Biochemist: A tryptophan stands out on a helix at this site of a bacterial 5'-deoxynucleotidase. What faces it?

Structural biologist: The first helix of a 67-residue minibinder, made of two helices joined by a loop. The structures and binding effects we discuss are all computed, and none is measured.

Biochemist: The target reads: MDMNNIAKYLYEIGQLKRVKRSGWWMAGITDPESVAEHTFRTAILGYVLASLDGADPAKTAMMCLFHDTGEARINDLHRVSKRYINVGRDEERAITEQVDRLPQEIAANILSFFDDYEGRRSPEGILARDADLLECIVQAREYQVQGYPDTQDWITNCYAGLQTDVAKNLAEACLHTEPKEWWQGLKIK

The starting binder reads: LEELERQMEEVEQQYKALLFKINAEHPGVTPENPAKNIAEADKALMKALVDRHRELMARYFEALANQ

Predicted complex (target, then binder):
Amino acid sequence: MDMNNIAKYLYEIGQLKRVKRSGWWMAGITDPESVAEHTFRTAILGYVLASLDGADPAKTAMMCLFHDTGEARINDLHRVSKRYINVGRDEERAITEQVDRLPQEIAANILSFFDDYEGRRSPEGILARDADLLECIVQAREYQVQGYPDTQDWITNCYAGLQTDVAKNLAEACLHTEPKEWWQGLKIK
Amino acid sequence: LEELERQMEEVEQQYKALLFKINAEHPGVTPENPAKNIAEADKALMKALVDRHRELMARYFEALANQ
């Protein structure tokens, strides 16, 4: 029984690969990244930022990983819309219902990561929020070099929201490193 | 279920078109730097699309649970 409910959860989470990050439509990007793709790099950034800052890297990465999973139920459309209209309280309800049938300890842990992320009270929660913003900066920079100039406002606004020194320092490095630099100069055998 | 999927895709395409329209009418606008005075008709459409999409999503997952 519990395994069947876990399997259903895994198939639901898989829908995040189909949920588009709709905010990029506001920058004219026709086929933007999915929530799954955003969440993956955000979790890696959370691990790295927490390691550099002396916080708990595993906890930070888990906060990053689970913070948007409710979008499998409600999609991403509310993220842009809340700037213009009242969209209500949907995200906490979505993740709560999503994990309701998981084994109680697993569900409680996932909800704890979500709550800590939303409250931003722990060092890990603050770093996880910074990881989310930094991933947006990196993605926006990548779109920018692809010819989407409207992404500069994303970079500016996300940078302004960073709270930790480690995130600001890494953001500066990202902004002064070309996205293709990681393989330029590699010796081809 | 196919009809619900088709309706969700249609709403998503209408929402995408709305955001492209807002971007064209308000150059330089982003989610983090929104236009202050988009048309009331666009706000109304935005709310209708979000509400409709949420309704369709709820019906879709309910239908899946009953299979």

Each variant edits the incumbent, the best design so far. What do I38L and R54N do together?

Structural biologist: The binder's I38, in the loop, rests on target Y84. Its R54, in the second helix, forms a salt bridge with target D90 and a hydrogen bond to the V87 backbone. Predicted affinity is about the same, so the incumbent stays. L38 still meets Y84, while N54 keeps the backbone bond and trades D90 for packing against target R89, which may offset the lost bridge.

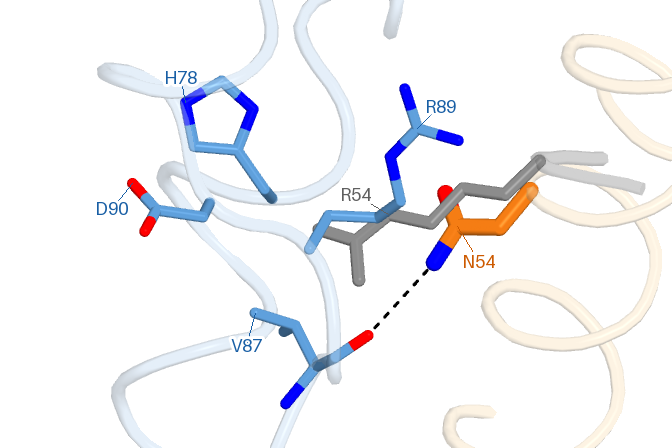
R54N near target V87, R89 and D90, with the old side chain gray, the new one orange and target residues blue. Dashes in these pictures mark polar contacts in a single prediction; the description keeps to bonds found in a majority of the models.

Biochemist: What about Y15S, in the first helix?

Structural biologist: The tyrosine lies against target W25 and L77, hydrogen bonding to S81 and the L77 backbone. Computed binding goes down, and the variant cannot be placed with confidence. Serine is probably too small to cover that hydrophobic surface.

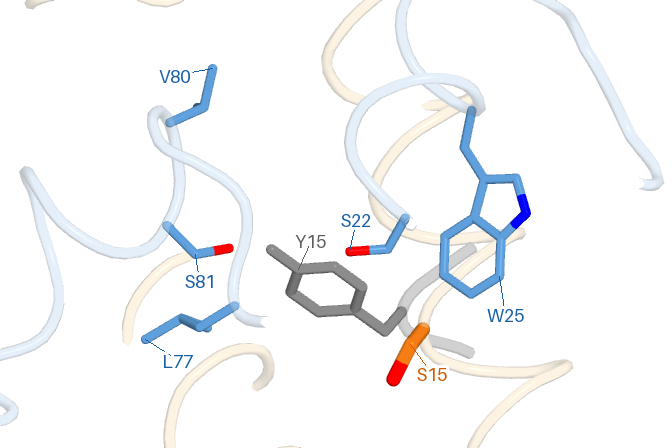
Y15S near target W25, L77 and S81.

Biochemist: And V29I?

Structural biologist: This loop valine touches target M26. Predicted affinity holds steady, and the edit is not kept. Isoleucine meets the same methionine, so its extra carbon seems to add little.

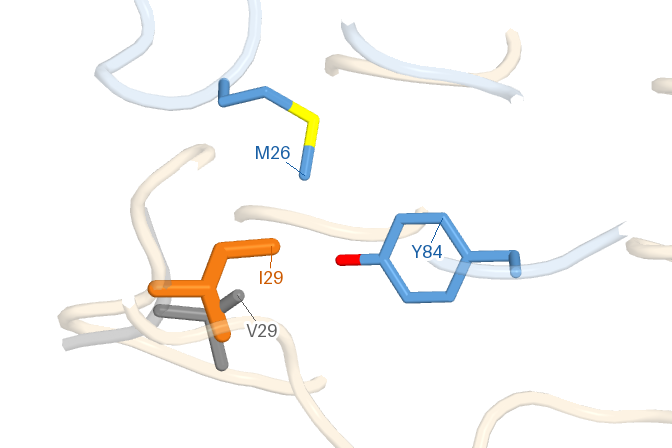
V29I near target M26 and Y84.

Biochemist: How does N23K fare?

Structural biologist: The asparagine, in the first helix, also leans on target M26. The edit is predicted to boost binding, giving a new incumbent. Lysine keeps that contact and forms a salt bridge with target D153, while the backbone of binder G28 gains a hydrogen bond to target N157. A long, positive side chain plausibly suits a spot with both a methionine and an acid in reach.

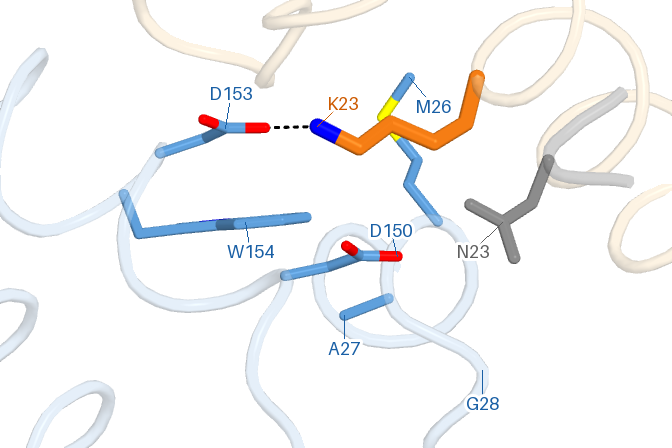
N23K near target M26, D150 and D153.

Biochemist: Suppose V29I is made with K23 present.

Structural biologist: Here the valine only grazes target M26. Predicted affinity falls sharply, and no reliable pose emerges. The contacts don't explain why, but an edit's effect can evidently depend on the design receiving it.

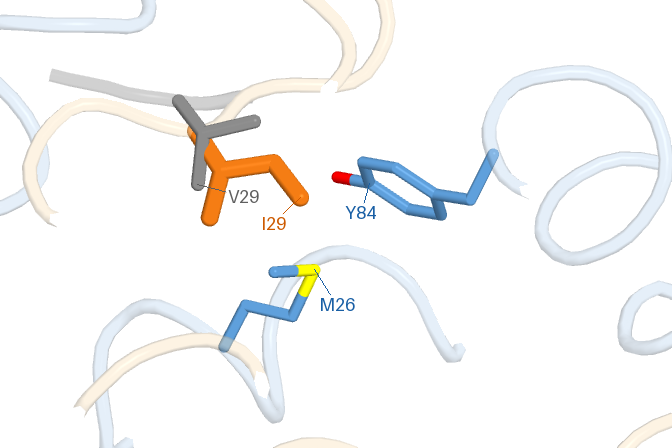
V29I beside target M26 and Y84.

Biochemist: What happens with E32A?

Structural biologist: This loop glutamate makes salt bridges with target R83 and R129 and touches L133. Computed binding barely moves, so E32 stays. Alanine settles against target N157, and the binder's K23 loses its bridge while its K16 and F20 gain packing. Those gains may compensate, or exposed salt bridges may be worth little here.

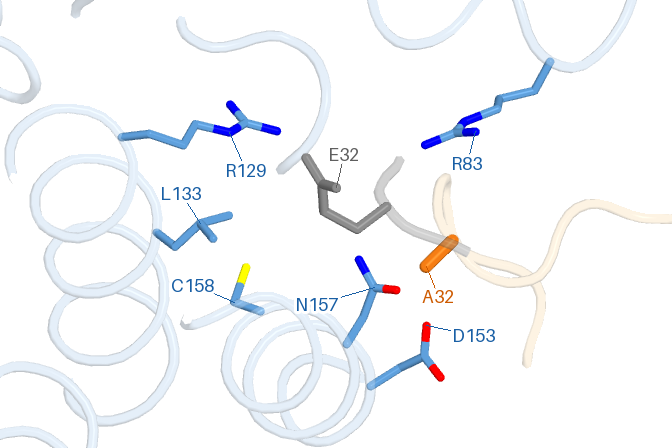
E32A near target R83, R129 and N157.

Biochemist: And L19F with E32D?

Structural biologist: The binder's L19, in the first helix, nestles among target W25, M26 and V80, and E32 has those arginine partners. Predicted affinity decreases greatly, with no trustworthy pose. Since position 32 tolerates alanine, I suspect crowding by the phenylalanine, but neither edit is isolated.

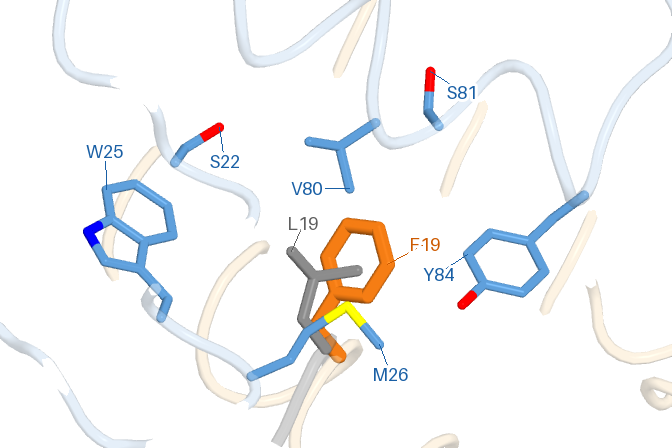
L19F near target W25, M26 and V80.

Biochemist: What does the charge reversal K47D do?

Structural biologist: The lysine, in the second helix, lies on target I85. The edit is predicted to diminish binding. Aspartate still touches I85, and binder K16 loses its hydrogen bond to the target's T30 backbone. A short acid may be a poorer neighbour for isoleucine than lysine's long stem, though the contacts hardly settle it.

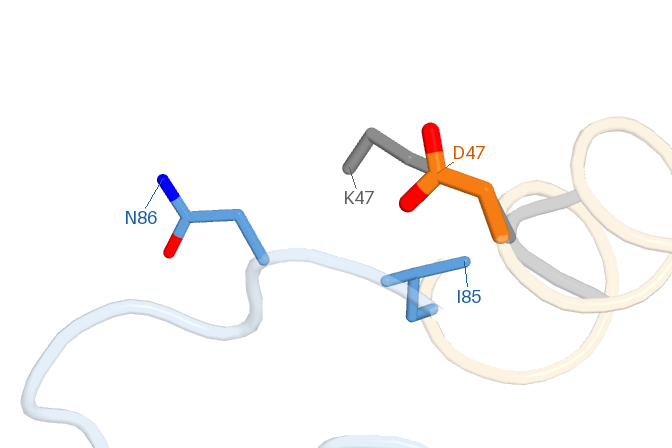
K47D near target I85 and N86.

Biochemist: How about E12Q and Y15N together?

Structural biologist: Both first-helix residues contact target W25, and Y15 also has L77 and its hydrogen bonds. Predicted affinity is lower. Q12 bonds to target N75, while N15 touches W25 and L77 without the tyrosine's bonds. The binder shifts, breaking its K23 salt bridge. Losing the ring would fit the serine result, although E12Q may contribute.

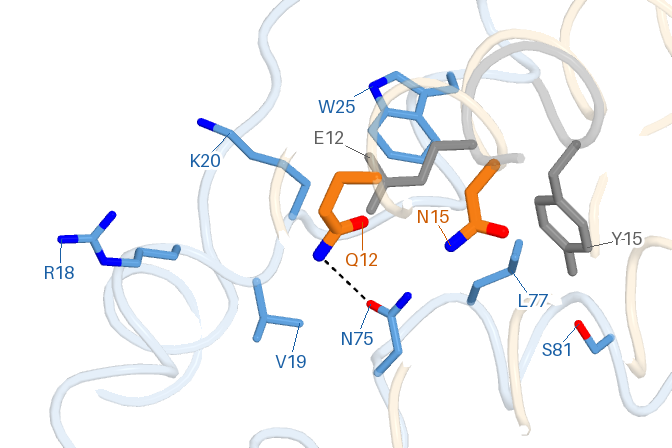
Y15N and E12Q near target W25, N75, L77 and S81.

Biochemist: What comes of I38F?

Structural biologist: That isoleucine sits against target Y84. Computed binding goes down. Phenylalanine also reaches Y84, but the hydrogen bond from binder A35's backbone to that tyrosine disappears, as does the bond from binder K16. The bulkier ring may nudge the loop out of position.

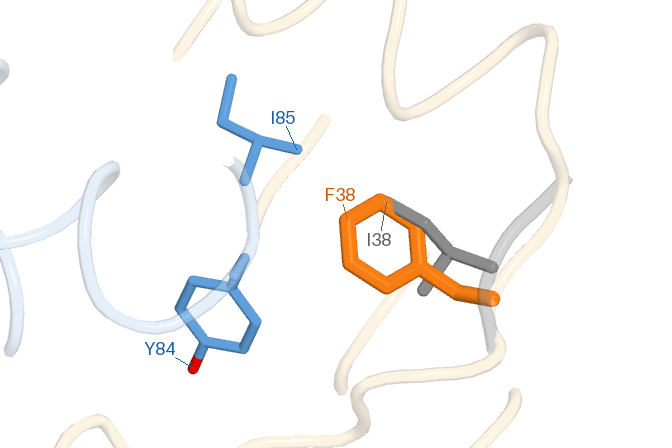
I38F near target Y84 and I85.

Biochemist: And K16M?

Structural biologist: This first-helix lysine lies along target W25 and bonds to the target's T30 backbone. Predicted affinity increases, and the variant becomes the incumbent. Methionine packs against both residues, and binder K47 gains a bond to the target's N86 backbone. A flexible, uncharged side chain probably covers the tryptophan without the cost of shielding a charge from water.

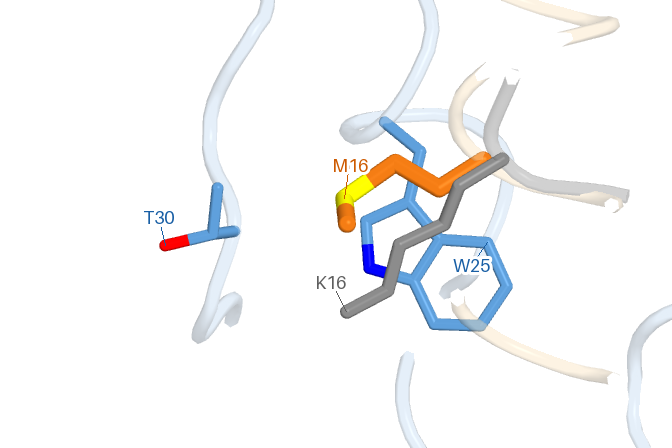
K16M near target W25 and T30.

Biochemist: What about N33Y, in the loop?

Structural biologist: The asparagine touches target N157. Predicted affinity is essentially unchanged, so N33 remains. Tyrosine adds hydrogen bonds to the backbone of target N157 and G161, but binder V29 leaves target M26 and binder K47 loses its new bond. Gains and losses may cancel.

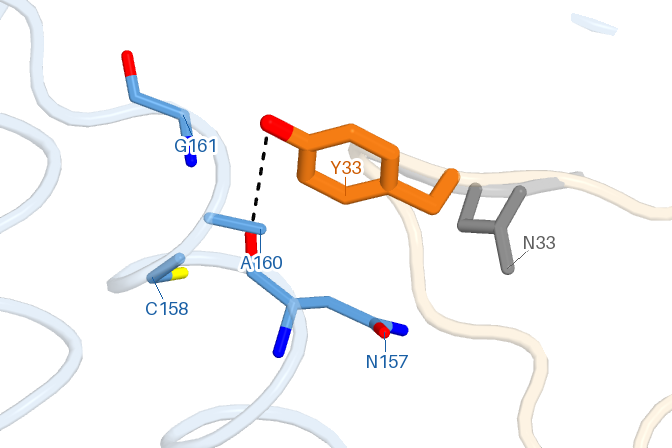
N33Y near target N157 and G161.

Biochemist: What does Y15F do?

Structural biologist: It removes the hydroxyl from the tyrosine that bonds to target L77 and S81 and lies against W25. Computed binding stays level, and the incumbent stands. Phenylalanine retains the packing on W25 and L77 without the bonds. Taken with serine and asparagine, this suggests the ring matters more than the hydroxyl.

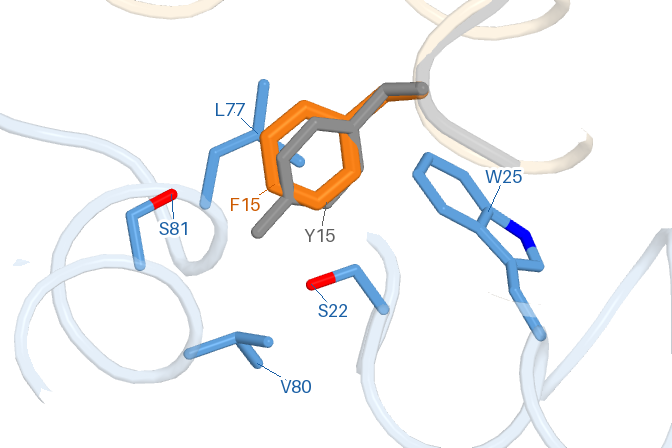
Y15F near target W25, L77 and S81.

Biochemist: And F61L, toward the end of the second helix?

Structural biologist: In the incumbent, that phenylalanine contacts target Q15. Predicted affinity hardly changes, and the edit is left behind. Leucine meets target R73 instead, and binder R54 bridges to target D90. This position seems not to need a ring.

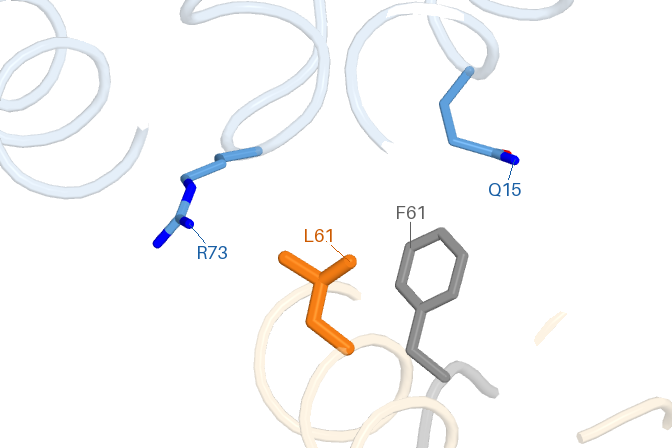
F61L near target Q15 and R73.

Biochemist: How do I38L and V50Y do as a pair?

Structural biologist: The binder's I38 rests on target Y84, and its V50, in the second helix, scarcely reaches S81. Predicted affinity rises, and both edits enter the incumbent. L38 stays on Y84. Y50 spreads across target L77, H78, S81, I85 and V87 and hydrogen bonds to D90, which also forms a salt bridge with binder R54. Filling that largely hydrophobic space is the likely reason, but no variant separates Y50 from L38.

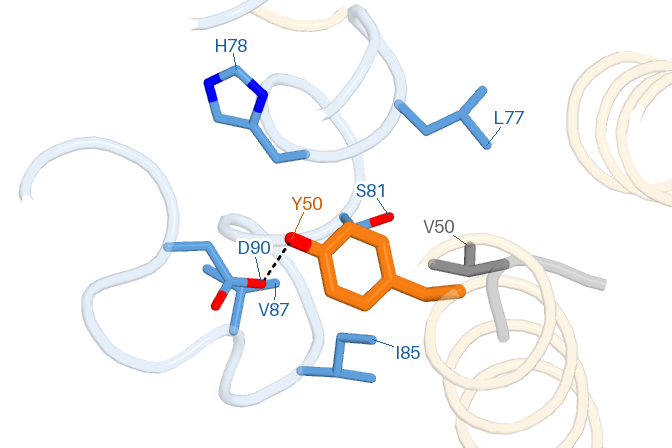
V50Y near target L77, H78, S81, I85, V87 and D90.

Biochemist: What happens with P34N?

Structural biologist: This loop proline packs against target R83 and Y84. Computed binding goes down steeply, and the pose becomes uncertain. Proline restricts the backbone and offers a nonpolar ring, so asparagine may give up both loop shape and packing.

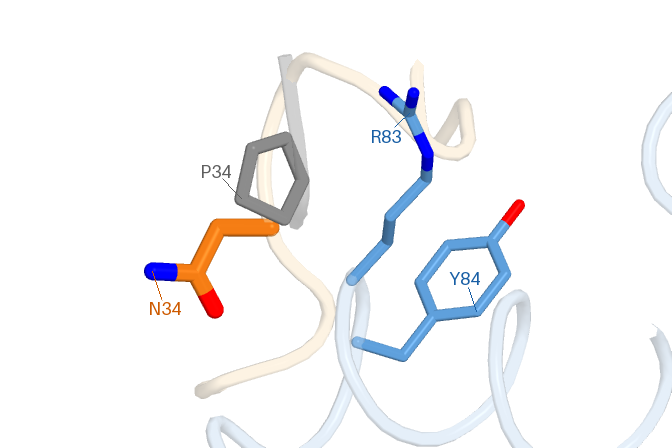
P34N near target R83 and Y84.

Biochemist: And K23H with R54Q?

Structural biologist: The binder's K23 touches target M26 and D150 and bridges to D153. Its R54 touches target I74 and bridges to D90, though close to the positive R93. Predicted affinity decreases. H23 hydrogen bonds to D153 and adds contact with W154, while Q54 bonds to the I74 backbone. Exchanging salt bridges for hydrogen bonds may be the cost, but I can't divide it between the edits.

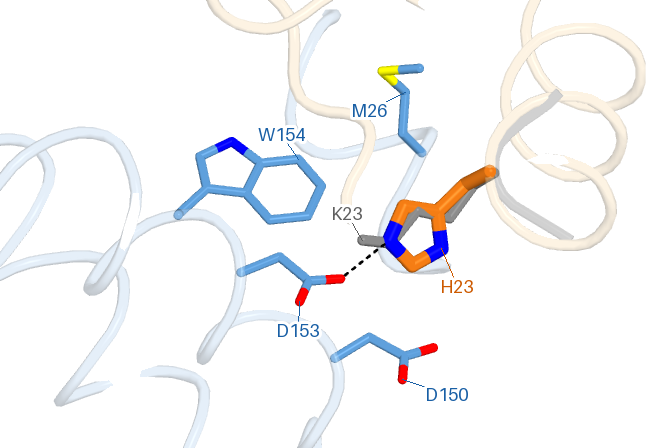
K23H near target M26, D150, D153 and W154.

Biochemist: What about F20Q with E32Q?

Structural biologist: The binder's F20, in the first helix, lies on target G28, while E32 bridges to target R129 and touches L133. Predicted affinity is much as before, so neither edit is kept. Q20 bonds to the target's W25 backbone, and Q32 rests on C158. As with alanine, the charge at position 32 looks dispensable.

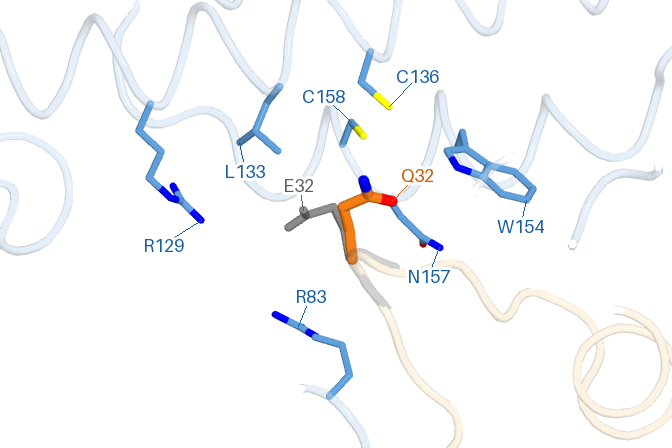
E32Q near target R129, L133 and C158.

Biochemist: Which design is best overall?

Structural biologist: The one carrying K16M, N23K, I38L and V50Y. Its predicted affinity is far higher than the starting binder's, and its interface is modelled with confidence.

It reads: LEELERQMEEVEQQYMALLFKIKAEHPGVTPENPAKNLAEADKALMKALYDRHRELMARYFEALANQ

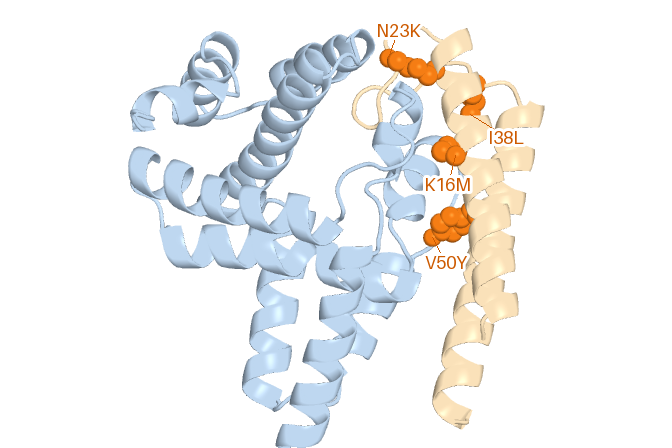
The whole final complex, with the target pale blue, the binder pale orange and side chains that differ from the start as orange spheres.

Biochemist: So what does this target want from a binder?

Structural biologist: The predictions favor nonpolar cover for target W25, M26 and L77, supplied by an aromatic ring at binder position 15, methionine at 16 and leucine at 19. They favor lysine at 23, reaching target D153. Against target Y84, they prefer proline at binder position 34 and an aliphatic residue at 38. Tyrosine at 50, seen only together with L38, fills the space between target L77 and V87 and reaches D90, as does the binder's R54. Binder positions 20, 32, 33 and 61 look more forgiving.

They disfavor small polar residues at binder position 15, asparagine at 34, phenylalanine at 38, aspartate at 47, and isoleucine at 29 once K23 is present. The pairs L19F with E32D and K23H with R54Q are also best avoided. Added hydrogen bonds alone do not reliably raise predicted affinity here.